Designing a helical binder for an ArsR family regulator

How does a small protein hold on to a surface that mixes oily side chains with charged ones? The site on this ArsR family transcriptional regulator from Pseudomonadota is largely helical, with methionine, leucine and phenylalanine lying near arginine, lysine and glutamate. A partner has to cover the first group without stranding the second away from water. Every structure and binding outcome here was predicted by computation, and none was measured in an assay.

The target sequence: MMDMLSEEAVRMKERVEEASAFLKSLANPDRLLVACALVDGERSVRELEDLLGIRQPGLSQQLGALREAGLVVARKAGKQVFYRLADPRVETFITTMHALFCAPQAGRGGDGDGH

The starting binder, of 70 residues: MSEEEMMRFLLGGLFLREVVEQEGPKSELARRAARMARRLVKILRRYNSVEGELVAEFIEQLIRDYEAQQ

Predicted complex (target, then binder):
Amino acid sequence: MMDMLSEEAVRMKERVEEASAFLKSLANPDRLLVACALVDGERSVRELEDLLGIRQPGLSQQLGALREAGLVVARKAGKQVFYRLADPRVETFITTMHALFCAPQAGRGGDGDGH
Amino acid sequence: MSEEEMMRFLLGGLFLREVVEQEGPKSELARRAARMARRLVKILRRYNSVEGELVAEFIEQLIRDYEAQQ
């Protein structure tokens, strides 16, 4: 009985450590916007610029930070570079935020818009 | 509750703490993160599970820490 509660607490603490380390890379408005744009699939750097309005070199810096953290991967196709999410926890996080903010609270913009 | 579900709730709740650290406790993003955290607690309390209660209590502490900085 007590060992089962202890096991559940240990599992939760491990998940908390994992979640905390992961979120240090994402708790930034611009990186969140990039992650959101990649949830639906791979996008080129040009597509990301067009969707997000983030000017170079700022976009390249954010993509670099995400790549260094292991959250995205790049592939080259000719002269274009494409990015996609590499860590399933990013999609899990974005999906959770989107689903939980679908019913707006008073005085707020739509869910997901404030990334 | 599955591990995937637990991770979803923990990510949603811990986002509040990370935003407070990086953007400040009075930032608009922190306020939105706090609203999300409060909704997560409500959802967790409907699970009727030991894991759900543990996660809910953890997130409530994060909310209390946030509120203390207002």

The binder's first helix made most of the contacts, with its second and third helices on the flanks. Each mutant was built on the running best and compared with it.

The first mutant had threonine in place of Ser2, isoleucine in place of Leu14 and glycine in place of Ala33. Its predicted affinity exceeded that of the starting design. Leu14 had touched only target Val16, whereas isoleucine, branching closer to the backbone, also reached Ser20 and Leu23. Gly33 grazed target Phe101, and Thr2 made no lasting contact. The broader packing at 14 plausibly helped, though it was not tested alone. This became the running best.

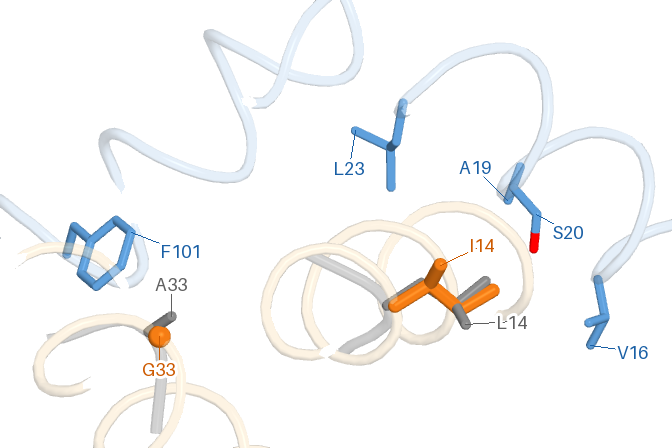
Isoleucine for Leu14 and glycine for Ala33 near target Val16, Ser20, Leu23 and Phe101, with old side chains gray, new ones orange and target residues blue. In every panel, a dashed line is a polar contact in that particular model; the text goes by what most predictions agree on, which may be fewer bonds.

Next came lysine in place of Glu3, aspartate in place of Phe15 and isoleucine in place of Arg32. The prediction was a steep decline from the running best, with no reliable docking. Glu3 had paired with target Arg15, Arg32 had rested on Phe101, and Phe15 had lain among target Leu23, Ala27, Leu32, Phe93 and Phe101. Reversing one charge and pushing another into an oily patch could both be costly.

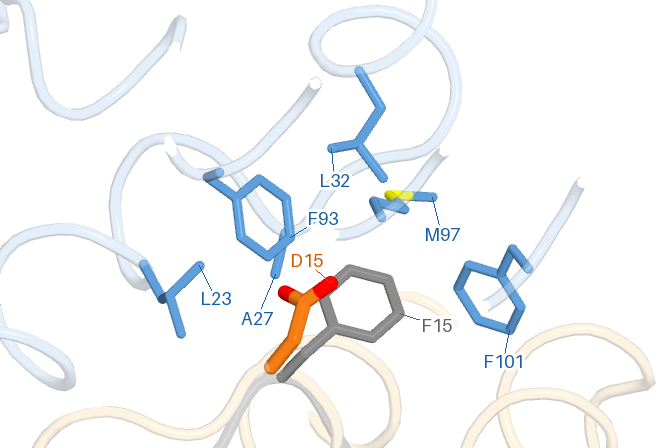
Aspartate for Phe15, overlaid on the earlier pose, with target Leu23, Leu32, Phe93 and Phe101.

Were the binder to take on tryptophan in place of Met7, methionine in place of Gln22 and tyrosine in place of Gly33, the expected result would be a large loss of binding. The mutant found no dependable placement. Met7 had fitted against target Arg15, Glu18 and Ala19, and large rings at 7 and 33 may have crowded the interface. Methionine also could not replace Gln22's hydrogen bond to the backbone of target Lys24.

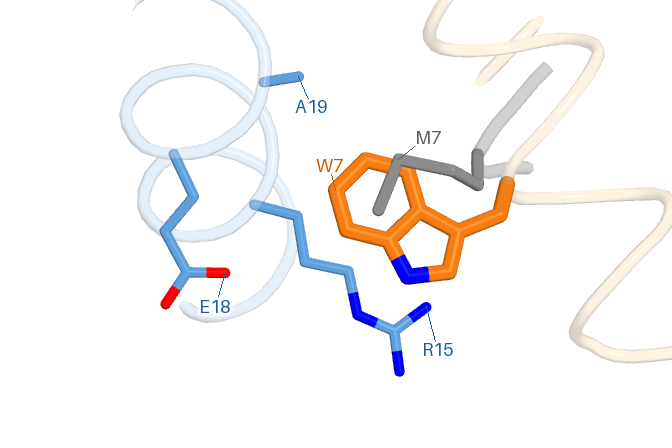
Tryptophan for Met7 beside target Arg15, Glu18 and Ala19.

Isoleucine in place of Leu10, with glutamine in place of Val55, was expected to weaken the complex greatly, and the binding geometry became uncertain. Both original residues had touched target Met12, and Leu10 also met Arg15 and Val16. A changed shape beside a new polar amide may have spoiled that nonpolar cluster.

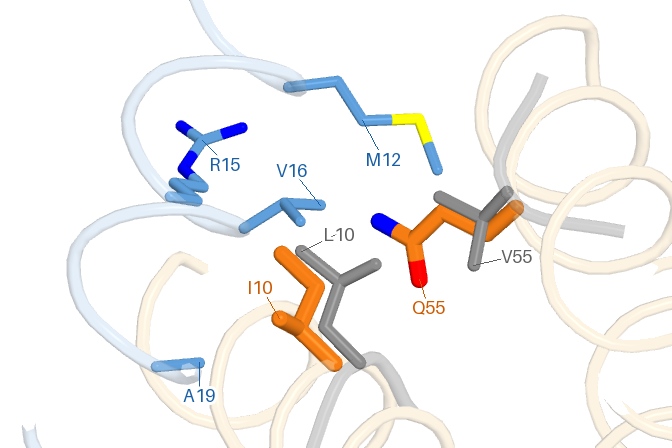
Isoleucine for Leu10 and glutamine for Val55 near target Met12, Arg15 and Val16.

Relative to the running best, tryptophan in place of both Met6 and Phe15, with isoleucine in place of Gly33, seemed in the model to disfavor complex formation strongly. Trp6 lost target Met12. Trp15 reached target Met97 and hydrogen-bonded to the backbone of Leu26, but gave up Ala27 and Phe101, while Ile33 made no lasting contact. Binder Glu51 also lost its salt bridge to target Arg11, suggesting that the added bulk shifted the fit.

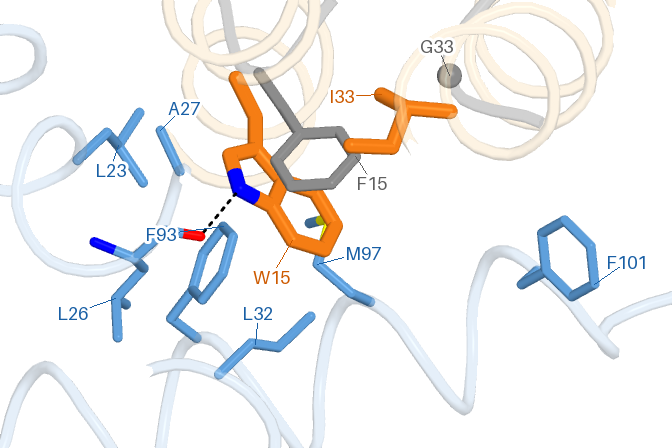
Tryptophan for Phe15 and isoleucine for Gly33 with target Leu26, Ala27, Met97 and Phe101.

The change to isoleucine in place of Met6, methionine in place of Leu29 and phenylalanine in place of Leu40 was predicted to hurt binding badly. No convincing complex emerged. The originals had covered target Met12 and Arg15, Pro29 and Leu32, and Leu100, respectively. All the replacements were hydrophobic, so shape may have been the difficulty.

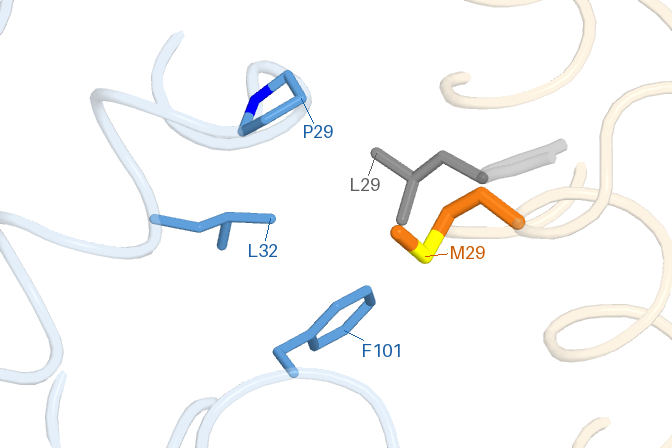
Methionine for Leu29 near target Pro29, Leu32 and Phe101.

With glutamate in place of Arg32, asparagine in place of Glu51 and tryptophan in place of Phe58, predicted affinity trailed far behind the running best, and the binder had no settled position. The mutations put an acid where arginine had lain on target Phe101, removed the charge paired with Arg11, and enlarged the ring that had covered Met12 and Val16. Any could have contributed.

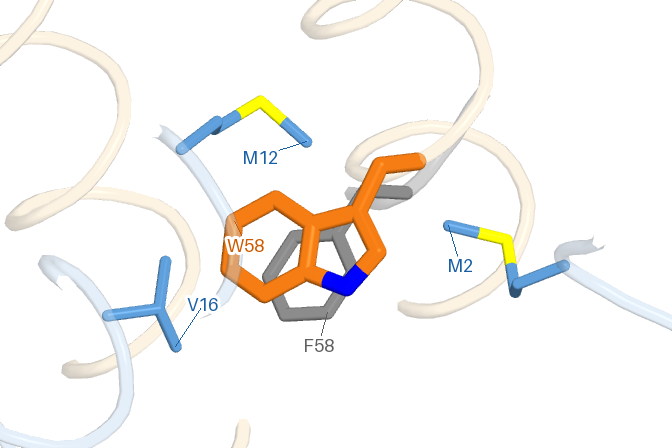
Tryptophan for Phe58 beside target Met12 and Val16.

For proline in place of Glu3, glutamine in place of Glu18 and glutamate in place of Met36, the computed verdict was a sharp decline. Salt bridges to target Arg15, Lys24 and Arg11 all disappeared, although Gln18 still touched Leu23. Glu36 stayed against target Met97 and Leu100 but lost Phe101, and a carboxylate probably suited those oily neighbors poorly.

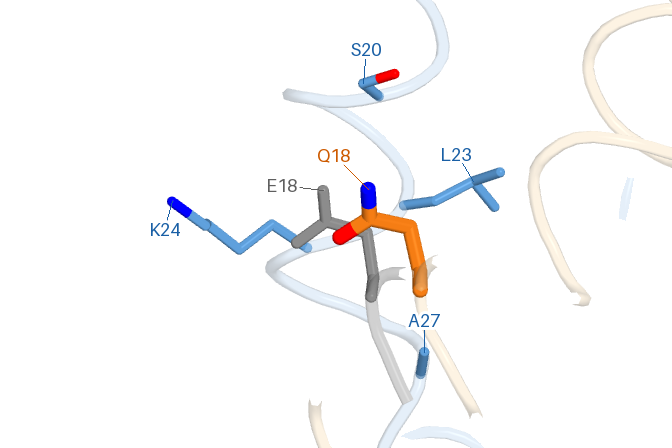
Glutamine for Glu18 near target Leu23 and Lys24.

Giving the binder tyrosine in place of Leu11, leucine in place of Phe15 and arginine in place of Leu29 would, by prediction, bring a major loss of binding. The docking was unreliable. Leu11 had sat against target Ala19, Phe22, Leu23 and Phe93, beside Phe15, and Leu29 against Pro29 and Leu32. Reshaping this nonpolar region while adding a charge at its edge may have been too disruptive.

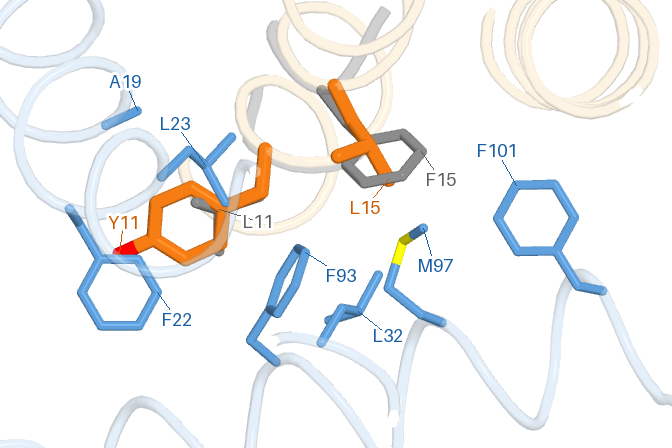
Tyrosine for Leu11 and leucine for Phe15 among target Phe22, Leu23, Leu32 and Phe93.

Leucine in place of Ile14, glutamate in place of Gln22 and lysine in place of Gln61 were together expected to weaken the complex. Leucine again reached only target Val16, consistent with isoleucine fitting better. But Glu22, lacking an amide donor, also lost the hydrogen bond to the target backbone, and binder Glu18 lost its bridge to Lys24. Lys61 stayed clear of the target.

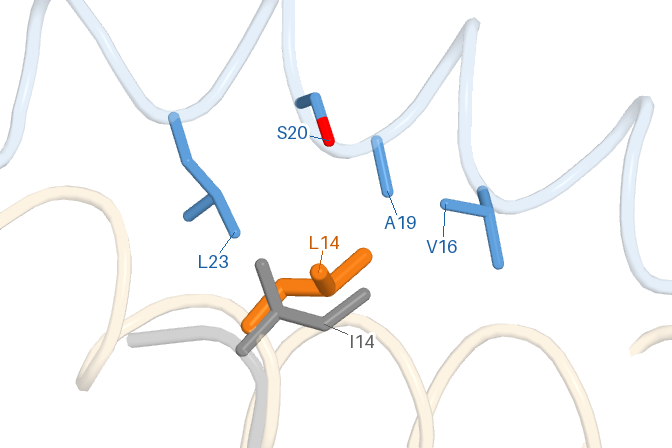
Leucine for Ile14 beside target Val16, Ser20 and Leu23.

Aspartate in place of Met7 and tyrosine in place of Phe58 appeared, in the computation, to disfavor complex formation heavily. Asp7 gained a salt bridge to target Arg15 but abandoned the packing on Glu18 and Ala19. Tyr58 kept Met12 and Val16, yet binder Leu10 slipped off Val16 and Val55 off Met12. The new ion pair apparently could not repay the lost packing.

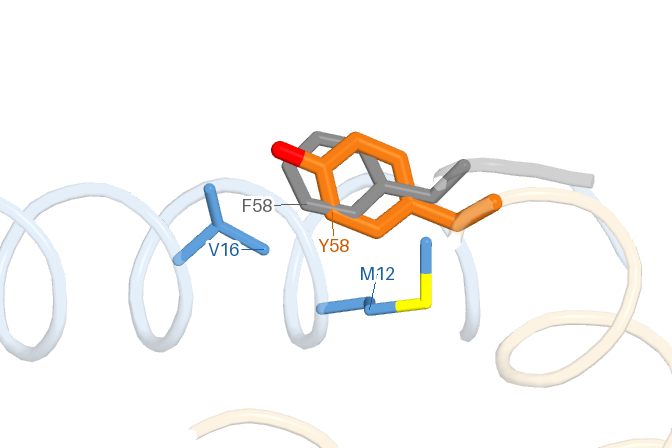
Tyrosine for Phe58 against target Met12 and Val16.

The combination of isoleucine in place of Met6 and lysine in place of both Glu21 and Leu54 was predicted to hurt binding. Lys54 formed a salt bridge with target Glu8, but Ile6 lost Met12. Lys21 gave up a faint contact with target Lys24, and binder Glu18's bridge to that lysine broke, perhaps because of the added positive charge nearby.

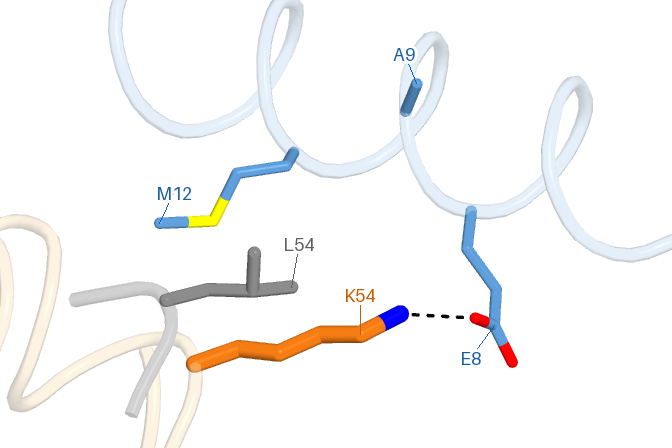
Lysine for Leu54 near target Glu8, Ala9 and Met12.

The modelled affinity conferred by valine in place of Glu18 and aspartate in place of Glu51 trailed that of the running best. Val18 touched target Leu23, Lys24 and Ala27 but could not pair with the lysine's charge. The shorter Asp51 kept the bridge to target Arg11 while sitting close to the like-charged Glu8. Either electrostatic change might explain the loss.

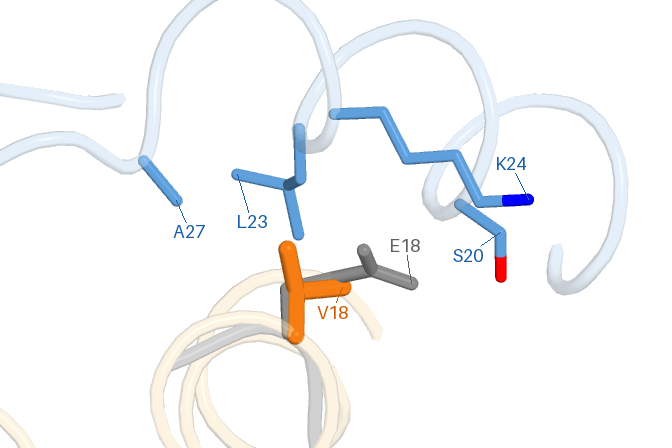
Valine for Glu18 beside target Leu23, Lys24 and Ala27.

For tyrosine in place of Leu11 and methionine in place of Leu54, the prediction was an improvement, and this mutant became the running best. Tyr11 kept leucine's partners and extended to target Arg89 and Thr92, while Met54 added Ala9 to its contact with Glu8. The longer reach may have outweighed some packing lost by binder Leu10 and Phe15. Tyr11 had also been in an earlier, much weaker mutant, which suggests that Leu15, Arg29 or the combination was responsible there.

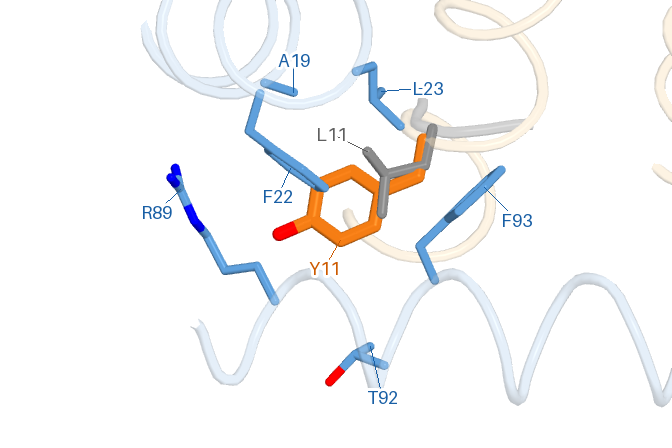
Tyrosine for Leu11 among target Phe22, Leu23, Arg89, Thr92 and Phe93.

With aspartate in place of Glu3, methionine in place of Arg32 and alanine in place of Leu40, the expected result was better binding, and these mutations were carried forward. Met32 kept target Phe101, offering the ring an uncharged partner, and binder Leu10 regained target Arg15 and Val16. Yet Asp3 lost the salt bridge to Arg15 and Ala40 only brushed Leu100, so the contacts explained the gain only partly.

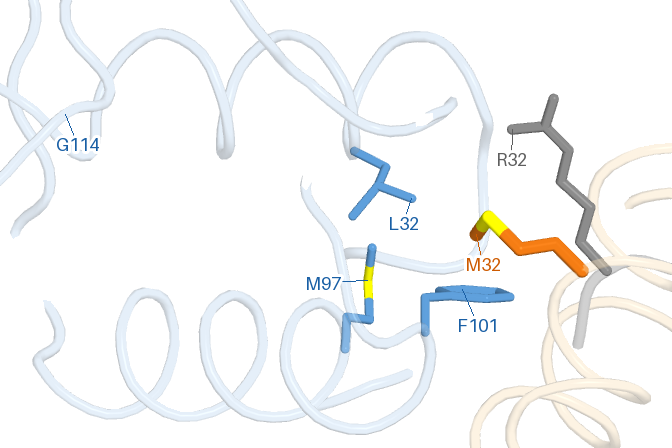
Methionine for Arg32 near target Leu32, Met97 and Phe101.

Methionine in place of Leu10, tryptophan in place of Tyr11 and leucine in place of Phe58 were expected to weaken the complex. Met10 and Leu58 both lost target Val16. Trp11 reached Arg89 and Thr92 but left Ala19, and binder Glu18's bridge to target Lys24 broke. Uncovering those small nonpolar residues was a plausible cost.

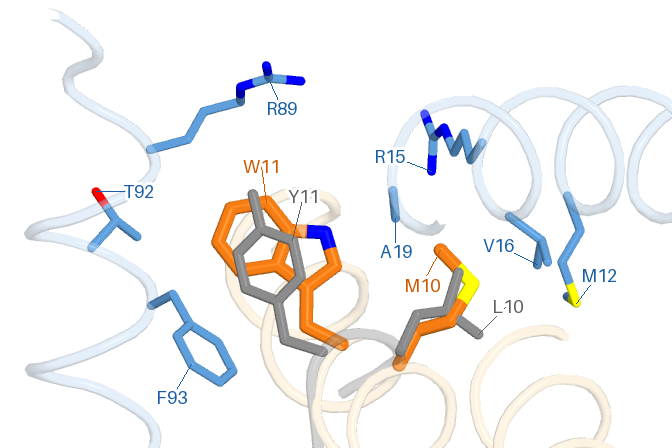
Tryptophan for Tyr11 and methionine for Leu10 with target Val16, Ala19, Arg89 and Phe93.

The best design overall was therefore the one that added Asp3, Met32 and Ala40 to the earlier Thr2, Ile14, Gly33, Tyr11 and Met54. It was predicted to bind far better than the start, with a confidently modelled interface.

Its sequence: MTDEEMMRFLYGGIFLREVVEQEGPKSELARMGARMARRAVKILRRYNSVEGEMVAEFIEQLIRDYEAQQ

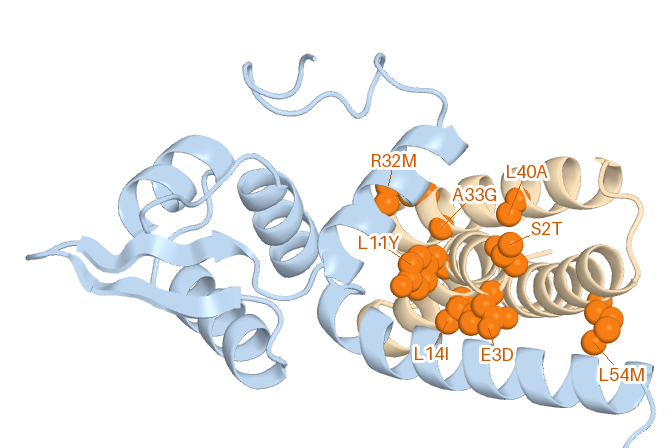
The final complex, with the target pale blue, the binder pale orange and side chains that differ from the start as orange spheres.

So what does this target want? Mutations always came in groups, so single preferences remain inferences. The predictions favor a nonpolar stripe along the binder's first helix: Met6, Met7 and Leu10 over target Met12 to Ala19, Ile14 spanning Val16 to Leu23, and Tyr11 and Phe15 against Leu23 and Phe93. On the flanks they favor Met32 and Met36 at target Phe101, Leu29 at Pro29, and Met54 and Phe58 around Met12. Polar groups suit the rim, with an acid at binder position 18 for target Lys24 and an amide at 22 for that residue's backbone.

The predictions argue against acids at binder positions 7, 15 and 36, and against tryptophan or other added bulk where the fit is already close. They also discourage trading nonpolar packing for a new salt bridge, since every mutant that did so was computed to bind more weakly.